User: Which surface does this nanobody cover on its target, the DprA winged helix domain-containing protein from a Thermoprotei archaeon?

Target sequence: MIDPLKLLNTLHSLSAVDEARAVSLNQLSRILGVDPRELEEPLHILHAMEYVIIKGTRVYLSELGILKISSTFC

Starting nanobody: QVQLQESGGGLVQPGGSLRLSCAASGRTSGYYARSWFRQAPGKEREFVAVANLRSGRTFYADSVQGRFTVSRDDAKNTVYLQMNSLKPEDTAVYYCAILGSTSDGGFDTYWGQGTQVTVSS

The two are predicted to dock like this:
Amino acid sequence: MIDPLKLLNTLHSLSAVDEARAVSLNQLSRILGVDPRELEEPLHILHAMEYVIIKGTRVYLSELGILKISSTFC
Amino acid sequence: QVQLQESGGGLVQPGGSLRLSCAASGRTSGYYARSWFRQAPGKEREFVAVANLRSGRTFYADSVQGRFTVSRDDAKNTVYLQMNSLKPEDTAVYYCAILGSTSDGGFDTYWGQGTQVTVSS
Repeated sequence: MIDPLKLLNTLHSLSAVDEARAVSLNQLSRILGVDPRELEEPLHILHAMEYVIIKGTRVYLSELGILKISSTFC
Repeated sequence: QVQLQESGGGLVQPGGSLRLSCAASGRTSGYYARSWFRQAPGKEREFVAVANLRSGRTFYADSVQGRFTVSRDDAKNTVYLQMNSLKPEDTAVYYCAILGSTSDGGFDTYWGQGTQVTVSS
């Protein structure tokens, strides 16, 4: 399983901060070098805690997700 | 140091209802997401429902949307899964999970032991 915090940081690095900039699961799996199925659990954690918003096969950071990154790495 | 206890499983006829409970104990501060998963024999564990206790929002898998409802009793630190209009394909072991942030910025998950739900005539 990919560390959910690493996935959060990857979305931020890609500027996936709104629906227009949302990234696909396939794009994320290629960037991270993992099978798309390895993203399922970390995405569930982030989604359940409302750090990401999922639209079909695309995902982006919520406002809480952006704040989480700022509070963790500042 | 979080313990979860599921209960409420059993045998029910198609079209019937059950209510599952997931009582949490221990240090649950910061663990504000509660999830339900299920696993049928020979299949991968699948998402069923989640409640975010901070925002009050809930999300459901498409296969249970409109039939299952998550509710909570904060005084008992318990979440429930109300399952209506049950179908044979709902037969599985149901697991609850509690999710939260750790103090060093990471994430943590605790799982219950599971409760069997069987939908059969």

Expert: It covers a helix running through target H44, I45, A48 and M49, the following loop with E50 and Y51, and neighbouring helices bearing P4, L5 and K68. Numbering is sequential along each chain, with no antibody scheme. Every structure and binding outcome here is computed, and none is measured.

User: With the starting nanobody as the parent sequence, what does A33V do?

Expert: The design is predicted to bind more weakly. In the parent, CDR1 residue A33 rests against target A48. Valine yields no reliable pose, so its contacts are unknown, but its branched side chain may be too large for this close fit.

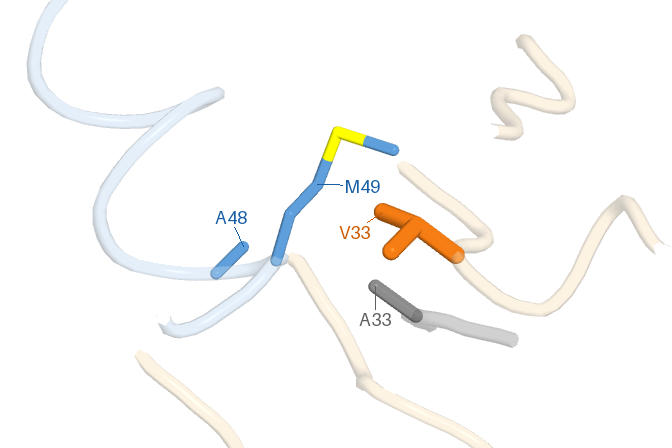
A33V beside target A48 and M49, with the old side chain gray, the new one orange and target residues blue. The close-ups each come from a single predicted structure, whose polar contacts are dashed; only those that persist from model to model count as bonds in the text.

User: What about G105Q in CDR3?

Expert: The predicted effect is negative. The backbone of binder G105 hydrogen bonds to target K68, and with glutamine the binding mode is uncertain. Glycine permits backbone shapes that other residues resist, which this contact may require.

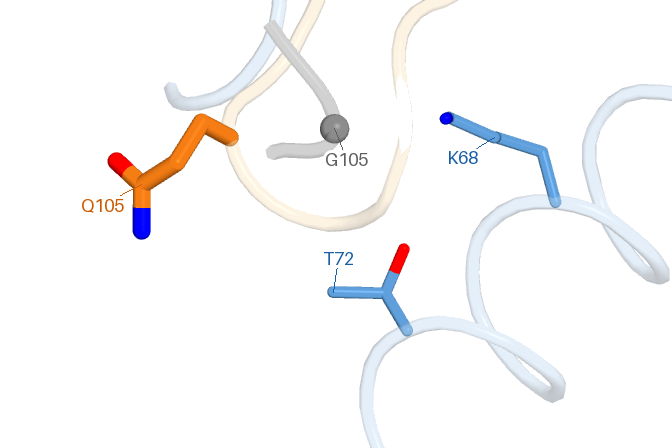
G105Q with target K68 and T72.

User: And S55Y in CDR2?

Expert: This is expected to be a weaker binder. The serine hydrogen bonds to target E50, while the tyrosine design cannot be placed with confidence. Tyrosine also has a hydroxyl, but probably holds it too far out to make the same bond.

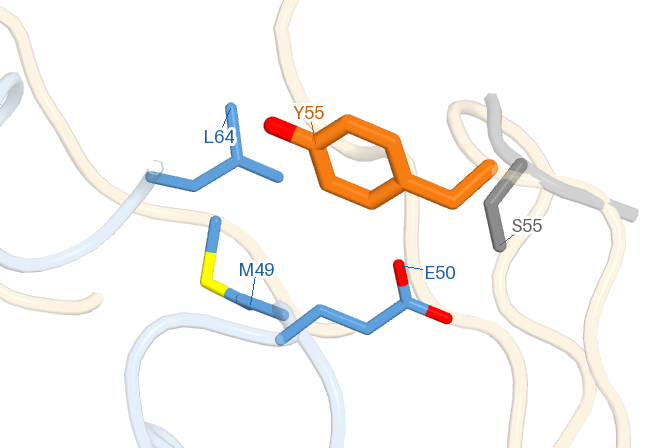
S55Y laid onto the parent's pose, with target M49, E50 and L64.

User: How does G100P fare?

Expert: It is predicted to bind far more weakly. Binder G100 only grazes target M49, and proline leaves the pose unresolved. So slight a contact does not explain the loss; proline may instead restrict the shape of CDR3.

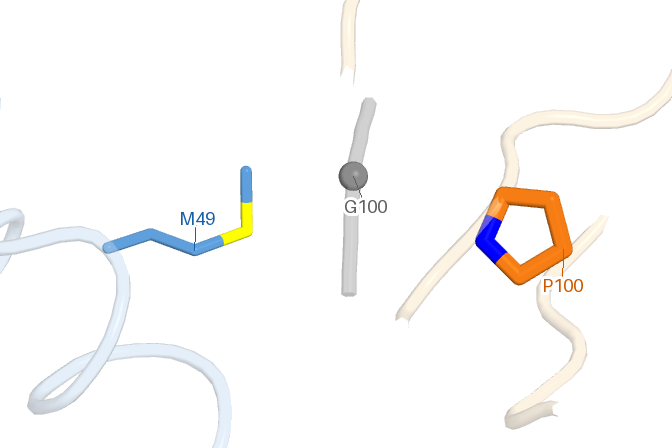
G100P laid onto the parent's pose, with target M49.

User: What if Y32L is combined with A33V?

Expert: The predicted effect is strongly negative, and no dependable pose emerges. In the parent, binder Y32 lies against target M49 and hydrogen bonds to Y51, while binder A33 meets target A48. A33V alone costs less, which suggests that replacing the ring with leucine adds to the loss.

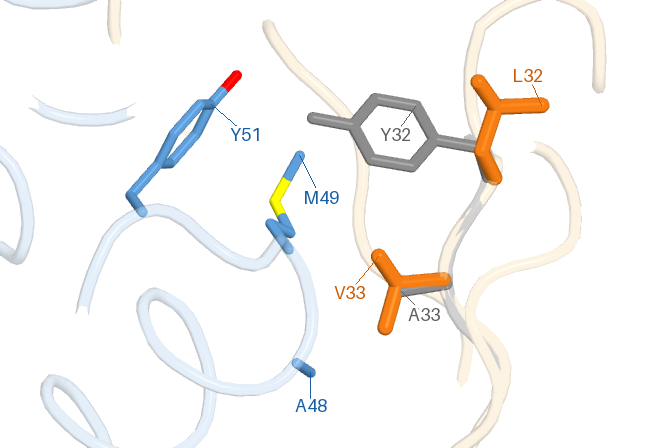
A33V and Y32L laid onto the parent's pose, with target A48, M49 and Y51.

User: And Y32V with S35Q?

Expert: This design is predicted to bind more weakly, again with an uncertain pose. Valine is much shorter than the tyrosine that reaches target M49 and Y51, and glutamine is longer than the serine that brushes target A48. Either substitution could be responsible.

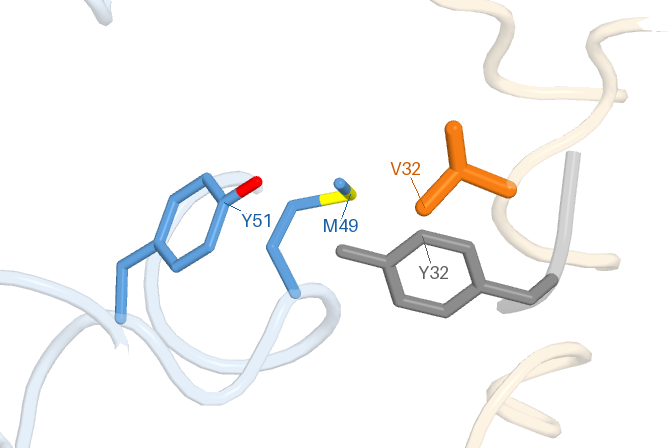
Y32V with target M49 and Y51.

User: What happens with S101D in CDR3?

Expert: It is expected to be a much stronger binder and becomes the parent sequence. Serine only skims target M49, Y51 and K68. Aspartate forms a salt bridge with K68, and both packs against Y51 and hydrogen bonds to it.

In CDR2, binder N52 gains a hydrogen bond to target E50, and binder R54 gains packing and a hydrogen bond with target Y51. A carboxylate beside the lysine and the tyrosine hydroxyl plausibly steadies this whole polar patch.

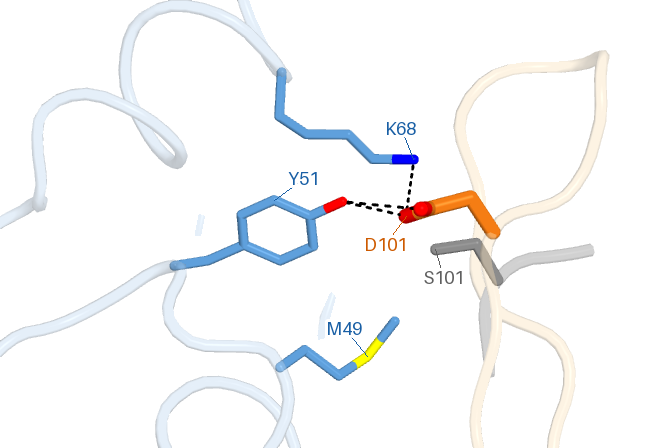
S101D with target M49, Y51 and K68.

User: From that parent, what does N52W do?

Expert: The design is predicted to bind far more weakly. Binder N52 hydrogen bonds to the backbone of target A48 and to E50, which it also packs against. Tryptophan gives no trustworthy pose; its large ring probably cannot fit where the small amide does.

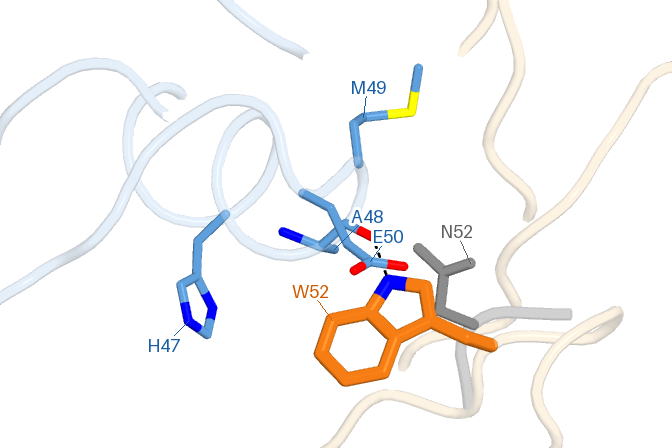
N52W with target H47, A48, M49 and E50.

User: How about Y32D?

Expert: A large negative effect is predicted. The tyrosine's contacts with target M49 and Y51 disappear, and aspartate makes no lasting replacement. Binder N52 also loses its bond to target E50, and binder R54 its bond and packing with target Y51. A short, charged side chain seems a poor partner for methionine.

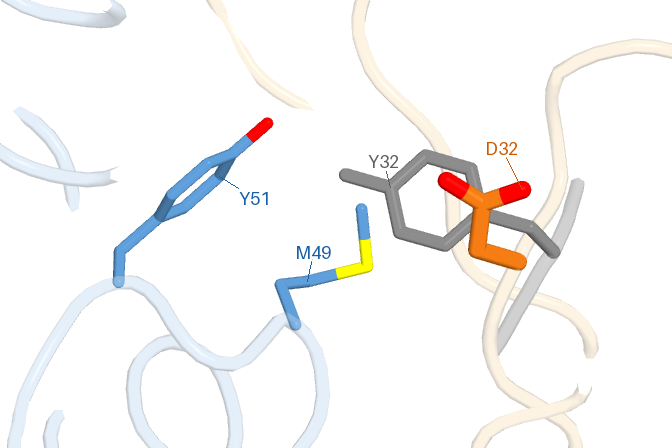
Y32D with target M49 and Y51.

User: What about L99Q together with D101S?

Expert: This is expected to be a much weaker binder. Glutamine packs on target I45 and M49 as leucine does. Serine keeps a hydrogen bond to target Y51 but loses the packing there and the K68 salt bridge, while binder N52 and R54 lose hydrogen bonds to target M49, E50 and Y51. Undoing S101D could account for much of this, so the effect of glutamine is unclear.

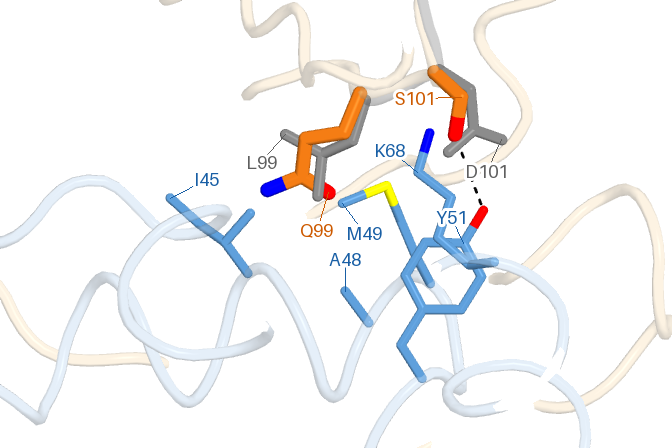
D101S and L99Q with target I45, A48, M49, Y51 and K68.

User: And R54L with S55F?

Expert: The pair is predicted to bind far more weakly. Binder R54 hydrogen bonds to target Y51 and the M49 backbone and packs on Y51, whereas leucine holds no stable contact. Phenylalanine trades serine's bond to target E50 for packing on E50 and L64. Binder F47 gains a backbone bond to target E40, and binder F107 loses target L8. The target loop appears to prefer polar partners, though the two substitutions cannot be separated.

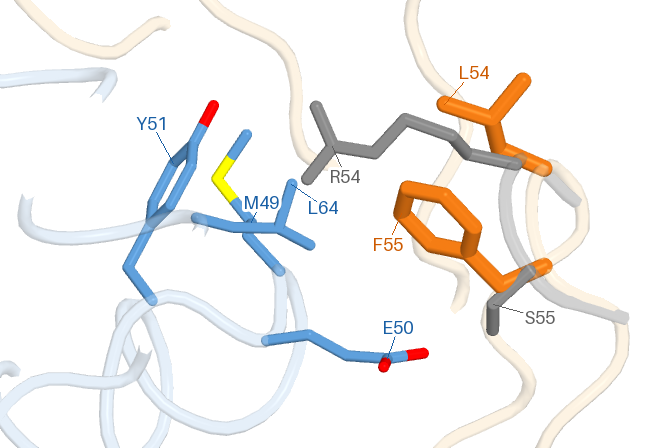
R54L and S55F with target M49, E50, Y51 and L64.

User: What do F59N and L99M do together?

Expert: The predicted effect is positive, and this design becomes the parent sequence. In CDR3, methionine keeps leucine's packing on target I45 and M49 and adds A48. In CDR2, asparagine keeps phenylalanine's contact with target H47 but not E50, and binder N52 loses its hydrogen bond to E50. Flexible methionine may fit the nonpolar helix face better, but neither substitution is seen alone, so the credit belongs to the pair.

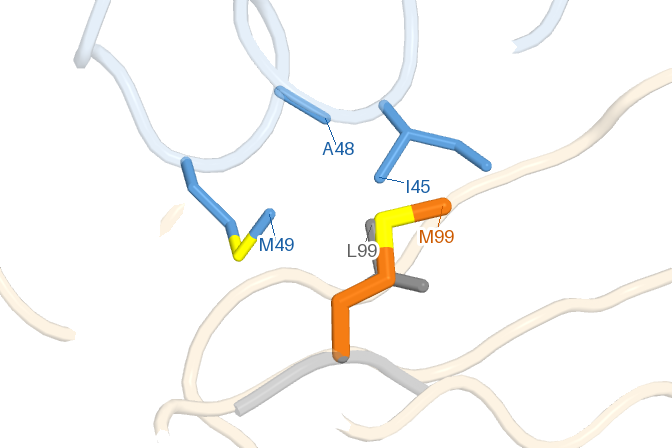
L99M with target I45, A48 and M49.

User: On this parent, how does Y32T fare?

Expert: It is predicted to bind more weakly. Threonine only brushes target M49 and loses tyrosine's bond to Y51. Binder A33 also loses its packing on target M49, and binder R54 its bond and packing with target Y51. The tyrosine may help position its neighbours, which a short side chain would struggle to do.

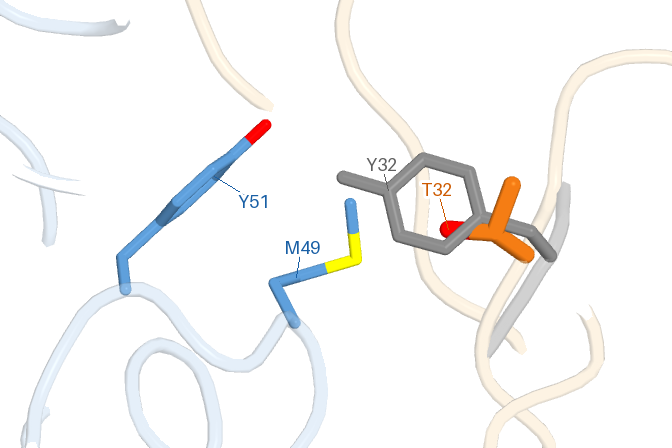
Y32T with target M49 and Y51.

User: What about G105M with T109R?

Expert: A much weaker binder is expected. Methionine loses glycine's backbone bond to target K68 and only grazes L5 and T72. Arginine forms a salt bridge with target E41, where threonine merely brushes I45.

The wider interface shifts too. Binder F37 and F47 gain packing on target E41, and binder R57 bonds to the target H47 backbone, but binder A33, F37 and N52 lose packing on target A48, H44 and E50, respectively. The new contacts apparently do not make up for the lost ones. G105Q also points to a need for glycine, though T109R may contribute.

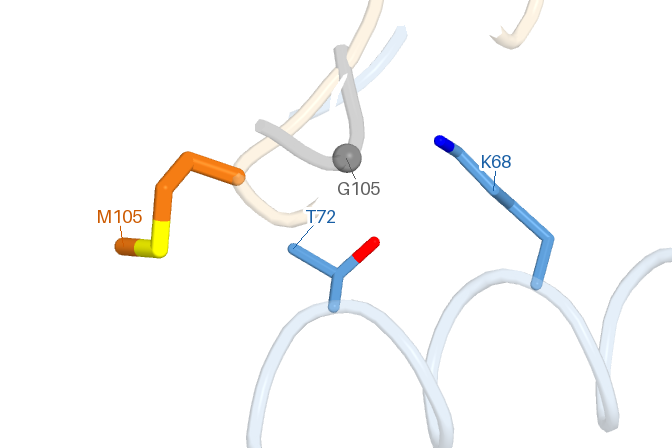
G105M with target K68 and T72.

User: And Y32F?

Expert: Predicted binding is essentially unchanged, and the parent sequence stays. Phenylalanine keeps the packing on target M49 but lacks the hydroxyl that bonds to Y51. That bond therefore looks dispensable. Since every design with a nonaromatic residue here fares worse, the ring against methionine is probably what matters.

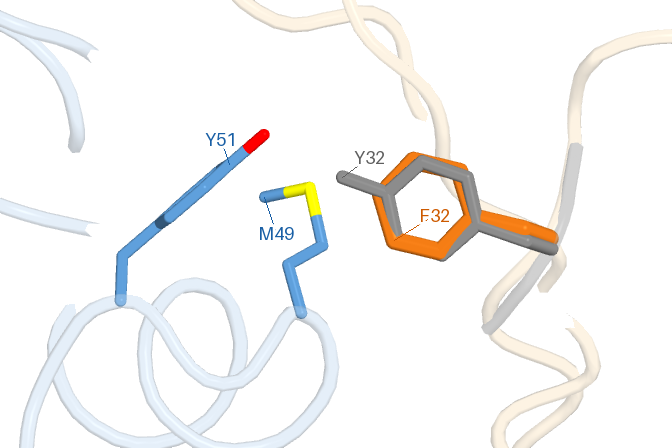
Y32F with target M49 and Y51.

User: What does D101N do?

Expert: The design is predicted to bind more weakly. Asparagine hydrogen bonds to target Y51 and K68, but lacks aspartate's salt bridge and its packing on Y51. Binder R54 loses its bond and packing with that tyrosine as well. The two side chains are nearly the same shape, so the negative charge is the likely difference.

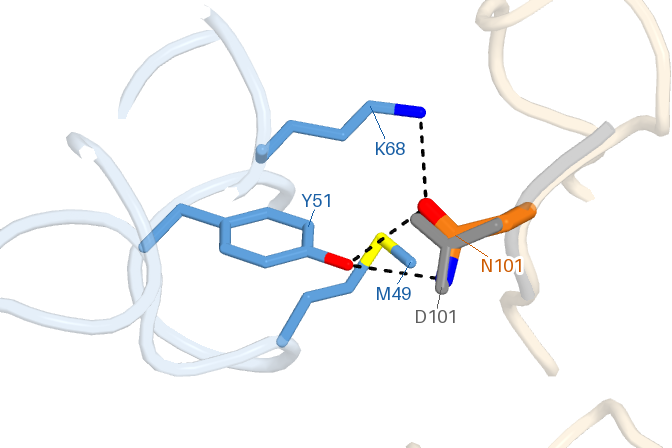
D101N with target M49, Y51 and K68.

User: How about R57K with G100Y?

Expert: The predicted effect is strongly negative. Binder R57 forms a salt bridge with target E50, which lysine hardly reaches despite having the same charge. Tyrosine, like glycine, only grazes target M49.

Binder Y32 loses its bond to target Y51, while binder A33 and R54 lose packing and a backbone bond, respectively, at target M49. Binder F37 and F47 gain contacts with target E41 and E40. The lost salt bridge, a distorted CDR3 or both could be responsible.

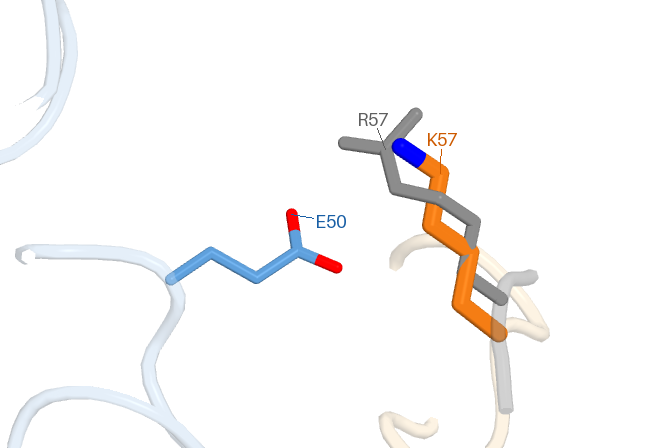
R57K with target E50.

User: And N59G?

Expert: This is expected to be a weaker binder. Asparagine packs on target H47, whereas glycine makes no persistent contact. Binder R54 also loses its bond and packing with target Y51, so a side chain at 59 may help keep CDR2 seated.

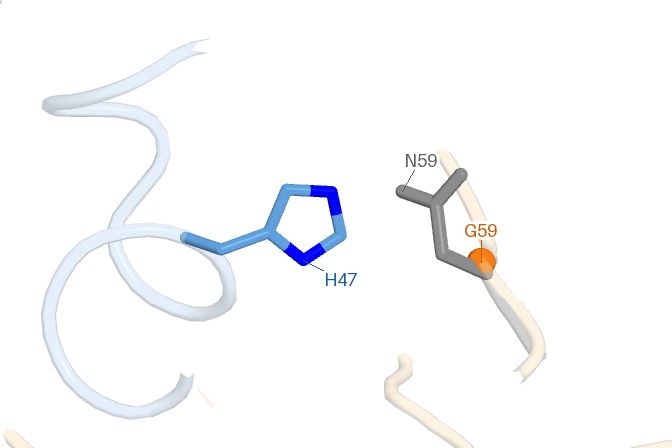
N59G with target H47.

User: What happens with Y32N and D101L?

Expert: The design is predicted to bind far more weakly, and in a different pose. Asparagine leaves tyrosine's partners, target M49 and Y51, and only brushes E40. Leucine keeps none of aspartate's contacts with target Y51 and K68. Losing both the ring and the charge plausibly unseats the binder, though their shares are unknown.

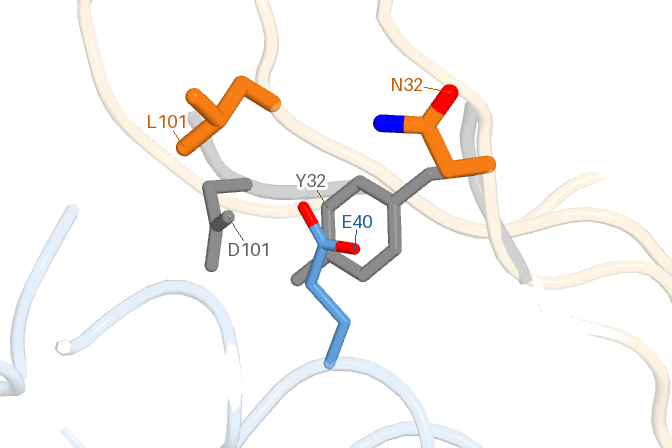
D101L and Y32N with target E40, the old binder laid onto the new pose.

User: Which design is best overall?

Expert: It is the one carrying S101D, F59N and L99M. It is predicted to bind far more tightly than the starting nanobody, with a confidently modelled interface.

Final sequence: QVQLQESGGGLVQPGGSLRLSCAASGRTSGYYARSWFRQAPGKEREFVAVANLRSGRTNYADSVQGRFTVSRDDAKNTVYLQMNSLKPEDTAVYYCAIMGDTSDGGFDTYWGQGTQVTVSS

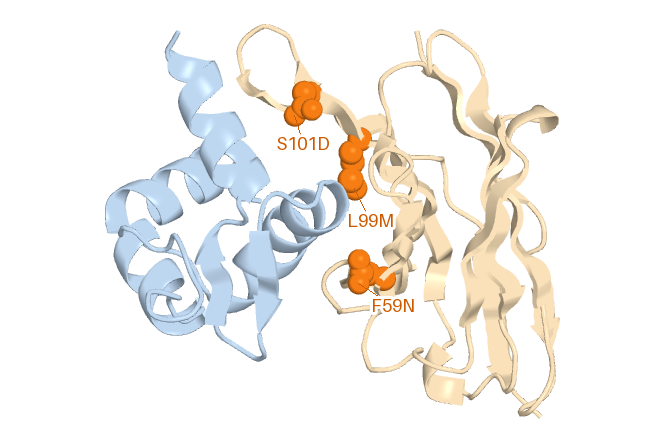
The whole final complex, with the target pale blue, the binder pale orange and side chains that differ from the start as orange spheres.

User: What does this target want from a binder?

Expert: The predictions favor nonpolar cover for target I45, A48 and M49: an aromatic ring at binder position 32, a small alanine at 33, and methionine at 99, which is supported only together with N59 against target H47. Binder F107 spans target P4, L5, L8, L46, M49, Y51 and K68, and binder F37 and F47 flank target H44, although none of these three is varied.

Around that core, the predictions favor polar partners. The clearest is negatively charged binder D101, facing target K68 and Y51. Binder N52, R54, S55 and R57 supply hydrogen bonds and a salt bridge along target A48 to Y51, with R54 and R57 changed only in paired substitutions. Glycine is favored at binder 100 and 105.

They argue against nonaromatic residues at binder 32, valine at 33, bulky rings at 52 or 55, removing the side chain at 59, neutralizing 101, and replacing either of those glycines.